Researcher: A lysine stands out from one helix of this target, a DUF302 domain-containing protein from Halomonadaceae, between an acidic loop and a patch of nonpolar side chains. An 86-residue minibinder is modelled against that surface.

The target sequence is: MKRSFLPMAILALTAGAPVLAEPPRTVPSGILHRISQDDVAEVDRRLREAIDRRGLRLMTVIDHAENAAGAGLELPETRTFLFGNPAIGTPMMQCAGSLALDLPQKMVVRTTSEGTRLEWNDPHYLADRHGLGDCELPLDKVAGVLAGLAEEAASS

The starting binder is: LEETLRKIRQYQDDLVDVILQAQALGEDSLYARAGQAFAPVVQFLKEYRSRPPEEQQRRAEEFRDEIQALLEALQAELAAIKAALQ

Folding the sequences together gives this model.
Amino acid sequence: MKRSFLPMAILALTAGAPVLAEPPRTVPSGILHRISQDDVAEVDRRLREAIDRRGLRLMTVIDHAENAAGAGLELPETRTFLFGNPAIGTPMMQCAGSLALDLPQKMVVRTTSEGTRLEWNDPHYLADRHGLGDCELPLDKVAGVLAGLAEEAASS
Amino acid sequence: LEETLRKIRQYQDDLVDVILQAQALGEDSLYARAGQAFAPVVQFLKEYRSRPPEEQQRRAEEFRDEIQALLEALQAELAAIKAALQ
């Protein structure tokens, strides 16, 4: 058995470390974000107020940290807000029924070492995922509404 | 052609604002009107795009006239809803 080639196998691993350090992804993640210096509770309050004031319907909030605690696990504060407006979302689902997998729109609010992170889906990413290209949909406007919610919730 | 698409996008953006405003103000009747306002345009475009490409090209001027009339009606409807929301 050739132990003298064990370094070459290791060298091949280091030279070929293609497993996790391969070239940059060519497909964006579709996740947009914003950072707030305020805690999750304050961002939560502002987001709820902004959703209501802007004519959107808050459908539910999933408290992932509370659910984790109920399972005996720890998770930093993490809440998913599901919200939308049927008059806006229904035409999008009429274009492609599979979009119901990703509607209503949602925003995650979670604690990180950098502050409170707000995350949401880029509507253009969702449009590509579900093949909405042949439909006339107000994707830039919807993107602006979501970004505006995040900006308002993030700032005092 | 390109102008028509720009008008459609412009009216869609206006419609989003009107829908959200009607919802925020609790104007249920205006909300329903706003939600339905774009449907004739959507239905027309869906029918147009479902036709063979050679028919689309052969009848392009007729289709342009029809969509223009629909957009004028949409503009008037959006204006009426906006006025009622004030």

How should I read your answers?

Modeller: Every structure and every effect on binding is a computational judgement of a predicted interface, and none is measured. Each round is compared with the template, meaning the best design so far. The binder meets the target with its first two helices.

Researcher: Is binding tighter or looser after I8H/Y31L/G35D?

Modeller: Far looser, by prediction, with no reliable placement of the binder. In the template, first-helix Ile8 touches target Glu136. On the second helix, Tyr31 hydrogen-bonds to target Asn85 and the Ala87 backbone, while Gly35 grazes Ala87. An aspartate there might put a charge in a cramped spot, but the three changes can't be separated.

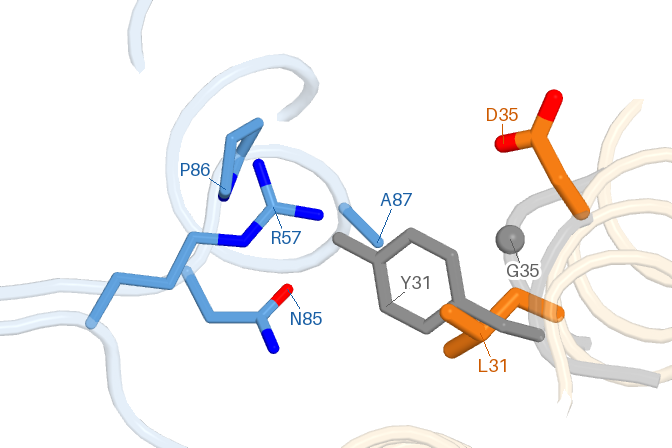
Y31L and G35D are overlaid on the earlier pose near target Asn85 and Ala87, with old side chains gray, new ones orange and target residues blue. Only one of the repeated predictions is pictured each time, with dashes for its possible hydrogen bonds; the description keeps to bonds found in a majority of the models.

Researcher: Does the F38K variant hold onto the target as well as before?

Modeller: No, it is predicted to hold less well. Second-helix Phe38 only brushes target Glu136. The lysine lies against target Pro91 instead, and binder Tyr31 loses its bond to the Ala87 backbone. A proline ring offers nothing to balance a charge, which may explain the drop.

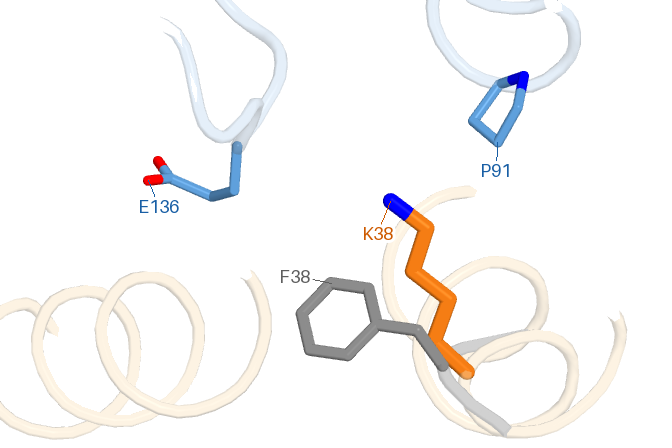
F38K is shown with target Pro91 and Glu136.

Researcher: Would D13S/D17G make the binder better?

Modeller: Probably not; it looks far worse, and the predicted arrangement becomes uncertain. Both first-helix aspartates meet target Lys141 in the template, Asp17 through a salt bridge. The changes remove both negative charges, and glycine also tends to loosen a helix.

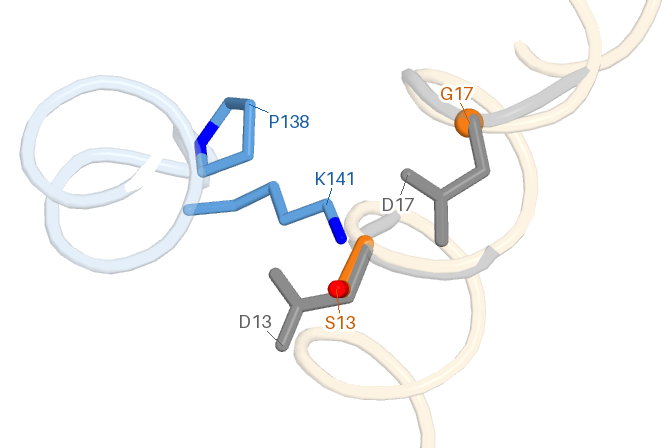
D13S/D17G is overlaid on the earlier pose beside target Pro138 and Lys141.

Researcher: In which direction does L20M push binding?

Modeller: Nowhere much in the prediction, so the template stays. First-helix Leu20 sits against target Leu56, Asn85 and Ile88. Methionine keeps Leu56 and Ile88 and trades Asn85 for Arg54 and Val145. A flexible nonpolar chain seems to suit this greasy patch about equally well.

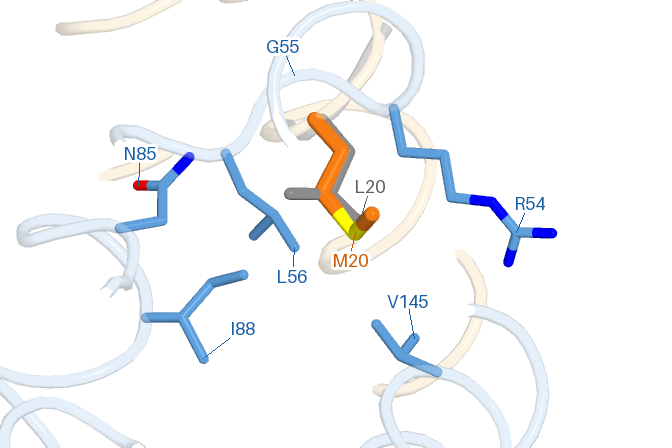
L20M is shown among target Arg54, Leu56, Asn85, Ile88 and Val145.

Researcher: Can I order D17Y without worrying about losing binding?

Modeller: No, binding likely drops sharply, and no trustworthy complex emerges. Tyrosine is bulky and uncharged, so it can't replace Asp17's salt bridge to target Lys141. As a lone change, it suggests that this pairing anchors the interface.

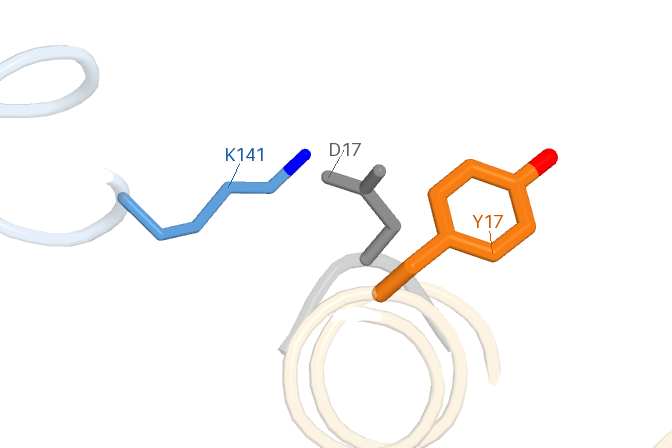
D17Y is shown beside target Lys141.

Researcher: Rank Y31L alone against the template: which binds more strongly?

Modeller: The variant is predicted to be stronger and becomes the template. Leucine gives up the tyrosine's hydrogen bonds and only skims target Asn85 and Ala87. Elsewhere, binder Phe38 gains target Pro91 and Pro138, and Val42 gains Cys95's loop neighbour in space, Cys135, while Gln12 and Leu20 shed some contacts. The smaller residue may let the second helix settle closer. The first round's collapse therefore probably involves I8H or G35D.

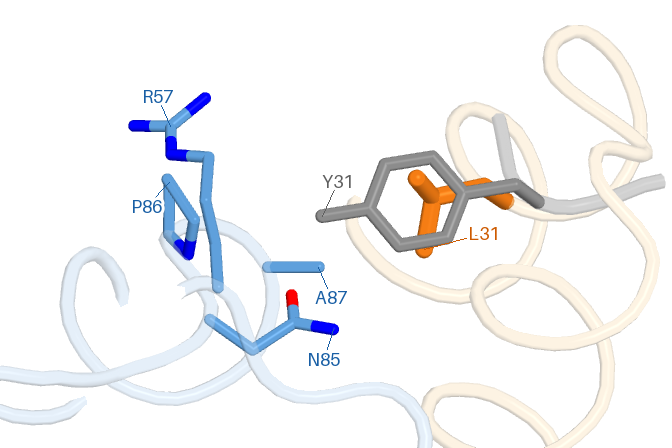
Y31L is shown near target Asn85, Pro86 and Ala87.

Researcher: Tighter or looser after L5V?

Modeller: Looser, as modelled. Leu5, early in the first helix, has no lasting target contact, and valine just grazes target Glu136. Binder Ile8 and Gln12 gain contacts with that loop, but Arg9 loses its salt bridge to Glu136, and Phe38 leaves both target prolines. Valine is less comfortable in helices, so the effect may be indirect.

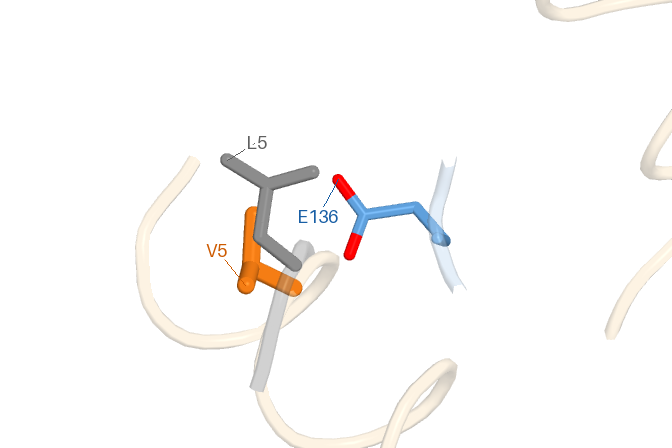
L5V is shown near target Glu136.

Researcher: Does D17Q/L20F still hold on as well?

Modeller: No, it is expected to hold far less well, with no dependable binding position. Glutamine removes the charge that pairs with target Lys141. Phenylalanine puts a rigid ring where Leu20 fits against target Leu56, Ile88 and Val145. Either could be responsible, though losing the acid echoes D17Y.

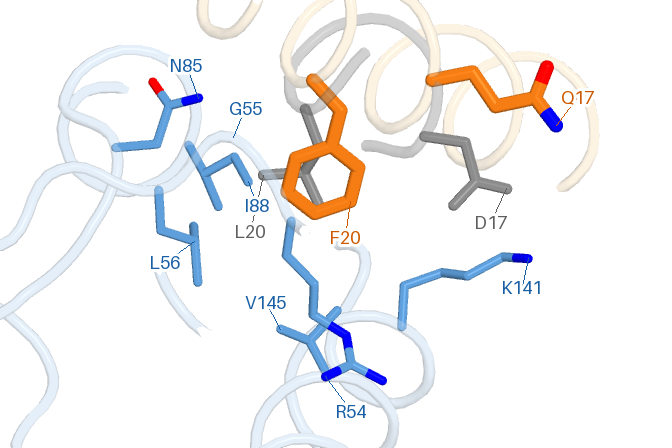
D17Q/L20F is shown with target Leu56, Ile88, Lys141 and Val145.

Researcher: Would L20R be an improvement?

Modeller: Probably not; the prediction is far worse and doesn't settle on a complex. Arginine brings a positive charge to the nonpolar patch of target Leu56, Ile88 and Val145, close to Arg54. Burying that charge is probably costly.

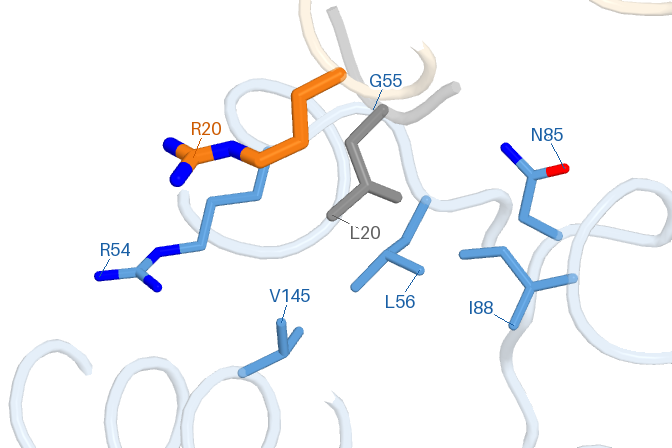
L20R is overlaid on the earlier pose among target Arg54, Leu56, Ile88 and Val145.

Researcher: Which way does Q12D/L20Q/A39I push binding?

Modeller: Steeply downward in the prediction, leaving the binder's position unresolved. In the template, first-helix Gln12 rests on target Pro138, Leu20 fills the nonpolar patch, and second-helix Ala39 lightly meets target Gln94. The changes add an acid near target Glu136, polarity in the patch and bulk at position 39. Any of them could hurt.

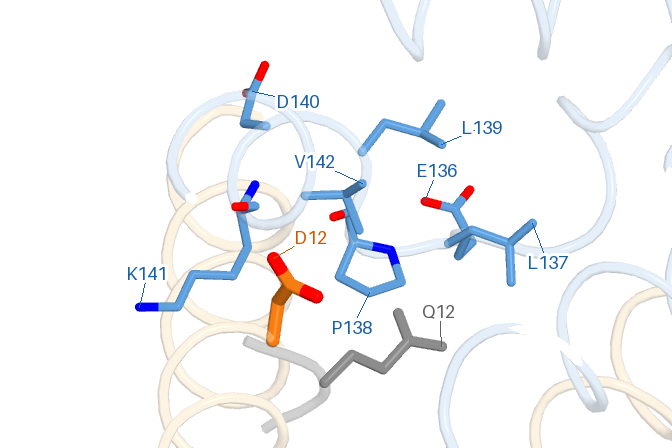
Q12D is overlaid on the earlier pose beside target Glu136, Leu137, Pro138 and Lys141.

Researcher: Can I order Q23Y without losing binding?

Modeller: Yes, predicted binding holds steady, and the template stays. First-helix Gln23 touches target Gly55. Tyrosine extends to Leu56 and Arg57 as well, and binder Leu20 picks up Gly55. This edge of the site seems to accept a ring without rewarding it.

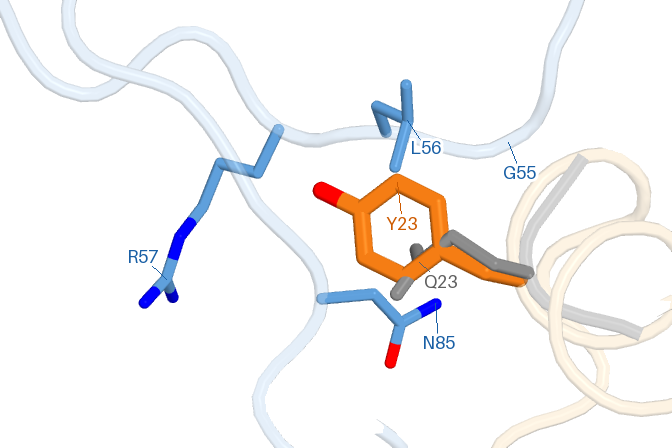
Q23Y is shown along target Gly55, Leu56 and Arg57.

Researcher: Which binds more strongly, I8L/L20E/R49K or the template?

Modeller: The template, by a wide predicted margin; the variant has no convincing fit. Ile8 has no regular target contact here. Second-helix Arg49 touches target Asp134 and forms a salt bridge with Glu136, which lysine could in principle keep. Glutamate in Leu20's nonpolar patch is the likeliest culprit, though it isn't isolated.

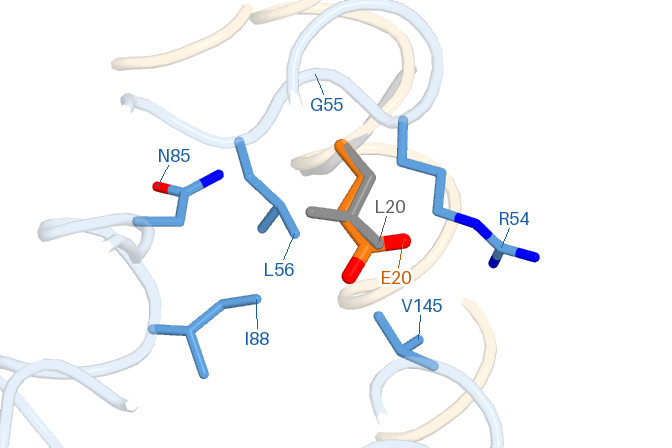
L20E is shown among target Leu56, Ile88 and Val145.

Researcher: Tighter or looser after D17E?

Modeller: Neither, really, in the prediction, so Asp17 stays. The longer glutamate keeps the salt bridge to target Lys141 and adds one to Arg54, without evident benefit. Set beside the earlier changes here, that suggests charge matters more than length.

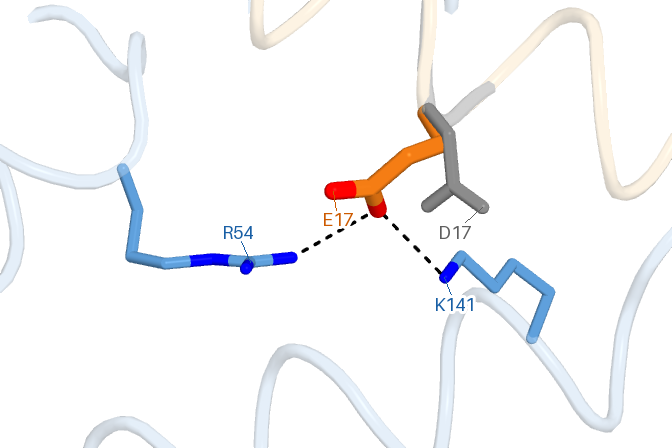
D17E is shown with target Arg54 and Lys141.

Researcher: Does K46R hold onto the target as well as before?

Modeller: Yes, about as well by prediction, and the template is unchanged. Second-helix Lys46 hydrogen-bonds to the backbone of target Gln94 and Cys95 and lies against Cys95 and Cys135. Arginine keeps all that, adding a backbone-to-backbone bond with Asp134. Either long, basic side chain seems able to serve those carbonyls.

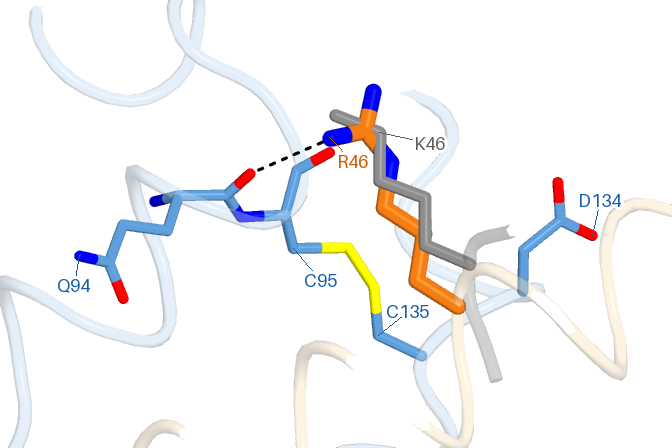
K46R is shown with target Gln94, Cys95, Asp134 and Cys135.

Researcher: Would Q12K make the binder better?

Modeller: Probably not; it is predicted to be worse. Lysine keeps Gln12's contact with target Pro138, touches Glu136 and hydrogen-bonds to the backbone of Cys135 and Glu136. Those added contacts don't explain the decline, though partly burying a charge might.

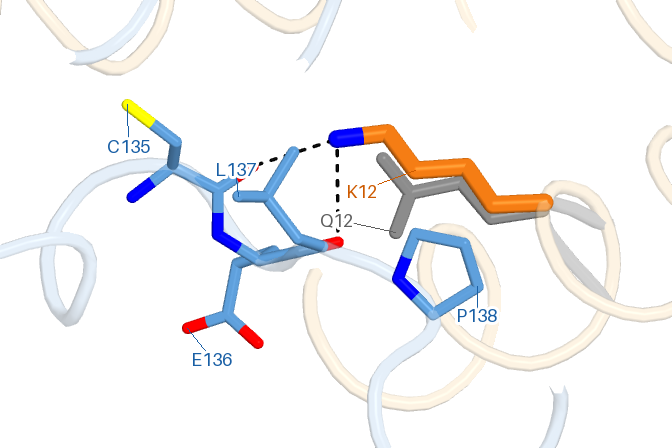
Q12K is shown against target Cys135, Glu136 and Pro138.

Researcher: In which direction does Q12H/L20M push binding?

Modeller: Upward, as computed, and this becomes the template. His12 keeps target Pro138, adds Leu137 and hydrogen-bonds to the Glu136 backbone. Met20 adds target Arg54 to the leucine's three partners. Binder Gln23 gains a hydrogen bond to Asn85, and Ile8 and Val16 gain contacts, while Phe38 and Val42 lose some. L20M alone is neutral on the starting design, but the background differs now, so neither change gets sole credit.

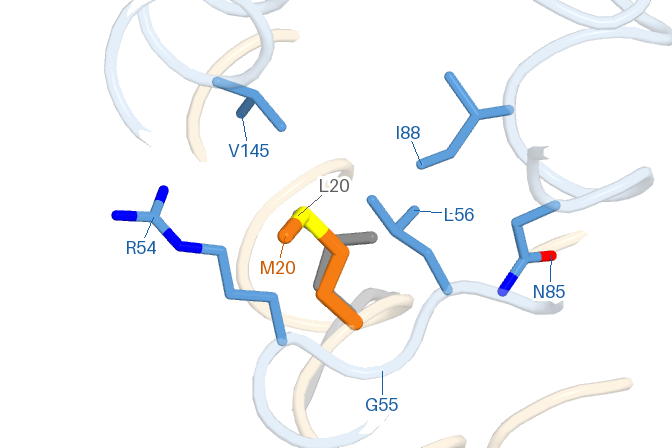
L20M is shown with target Arg54, Leu56, Ile88 and Val145.

Researcher: Can I order D13N/L45F without worrying?

Modeller: Binding is expected to hold steady, so the template stays. Asn13 still touches target Lys141, suggesting that this position needs no charge. On the second helix, Phe45 keeps the leucine's contact with target Glu136 and trades Cys135 for Asp134. Binder Phe38 regains both prolines, but His12 loses Leu137 and Met20 loses Ile88, perhaps cancelling out.

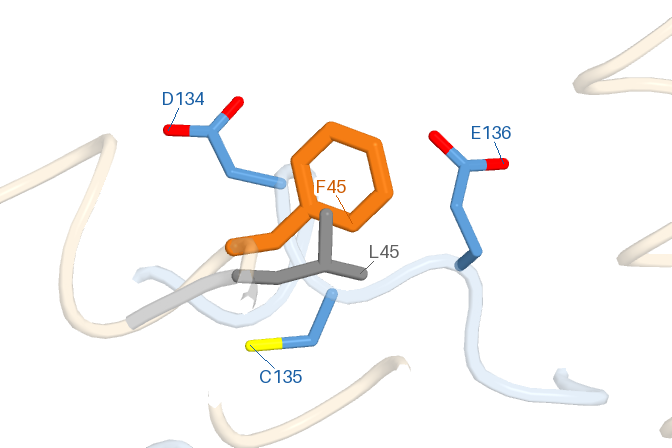
L45F is shown beside target Asp134, Cys135 and Glu136.

Researcher: Rank H12Q/D13T/P40Q against the template.

Modeller: The variant appears stronger in the prediction and is carried forward. The restored Gln12 keeps the histidine's contacts, including the bond to target Glu136's backbone, and Thr13 still meets Lys141. Neither residue at position 40 stays in touch with the target, but removing proline may regularize the second helix. Binder Phe38 gains target Ile88, Pro91 and Pro138, while Leu5, Ile8 and Arg9 lose close packing with Glu136. No single change can claim the gain.

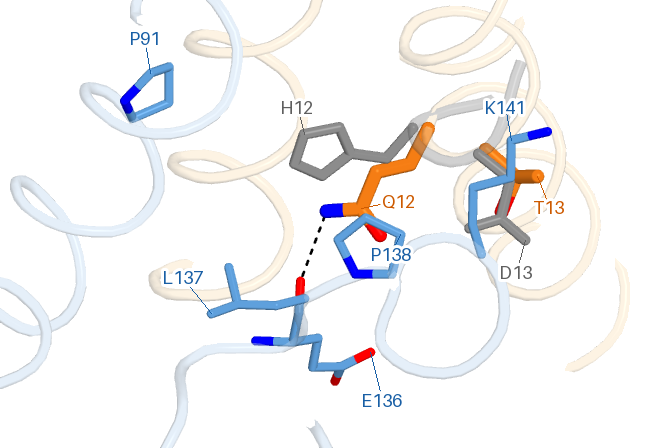
H12Q and D13T are shown near target Glu136, Leu137, Pro138 and Lys141.

Researcher: Which design is best overall?

Modeller: That one, which differs from the start by D13T/L20M/Y31L/P40Q. Its modelled interface is confident, and it is predicted to be far better than the starting binder.

Its sequence is: LEETLRKIRQYQTDLVDVIMQAQALGEDSLLARAGQAFAQVVQFLKEYRSRPPEEQQRRAEEFRDEIQALLEALQAELAAIKAALQ

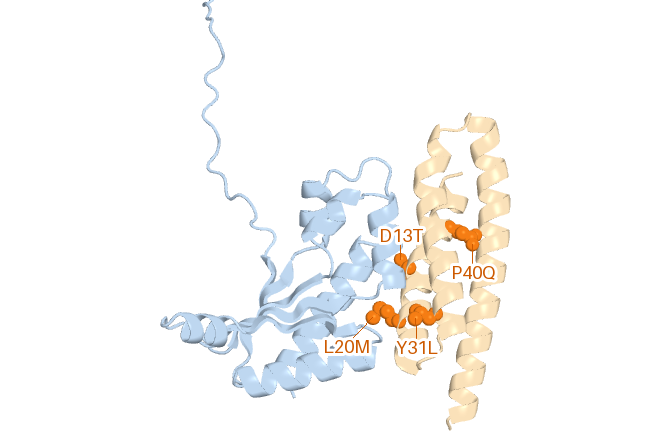
The final complex shows the target in pale blue and the binder in pale orange, with side chains that differ from the start as orange spheres.

Researcher: What does this target want from a binder?

Modeller: On the first helix, the predictions favor an acid at binder position 17 for target Lys141, and leucine or methionine at 20 for Leu56, Ile88 and Val145. Ile19 extends that nonpolar contact to target Ala87 and Ile88. Glutamine or histidine at 12 suits the Glu136 backbone and Pro138, while positions 13 and 23 look tolerant.

On the second helix, they favor leucine over tyrosine at 31, nonpolar Phe38, Ala39 and Val42 around target Pro91, and lysine or arginine at 46 for the Cys95 backbone. Binder Arg9 and Arg49 both pair with target Glu136.

They argue against losing the acid at 17, putting charged or polar groups at 20, lysine at 12 or 38, and valine at 5. Extra contacts alone are no sign of better predicted binding.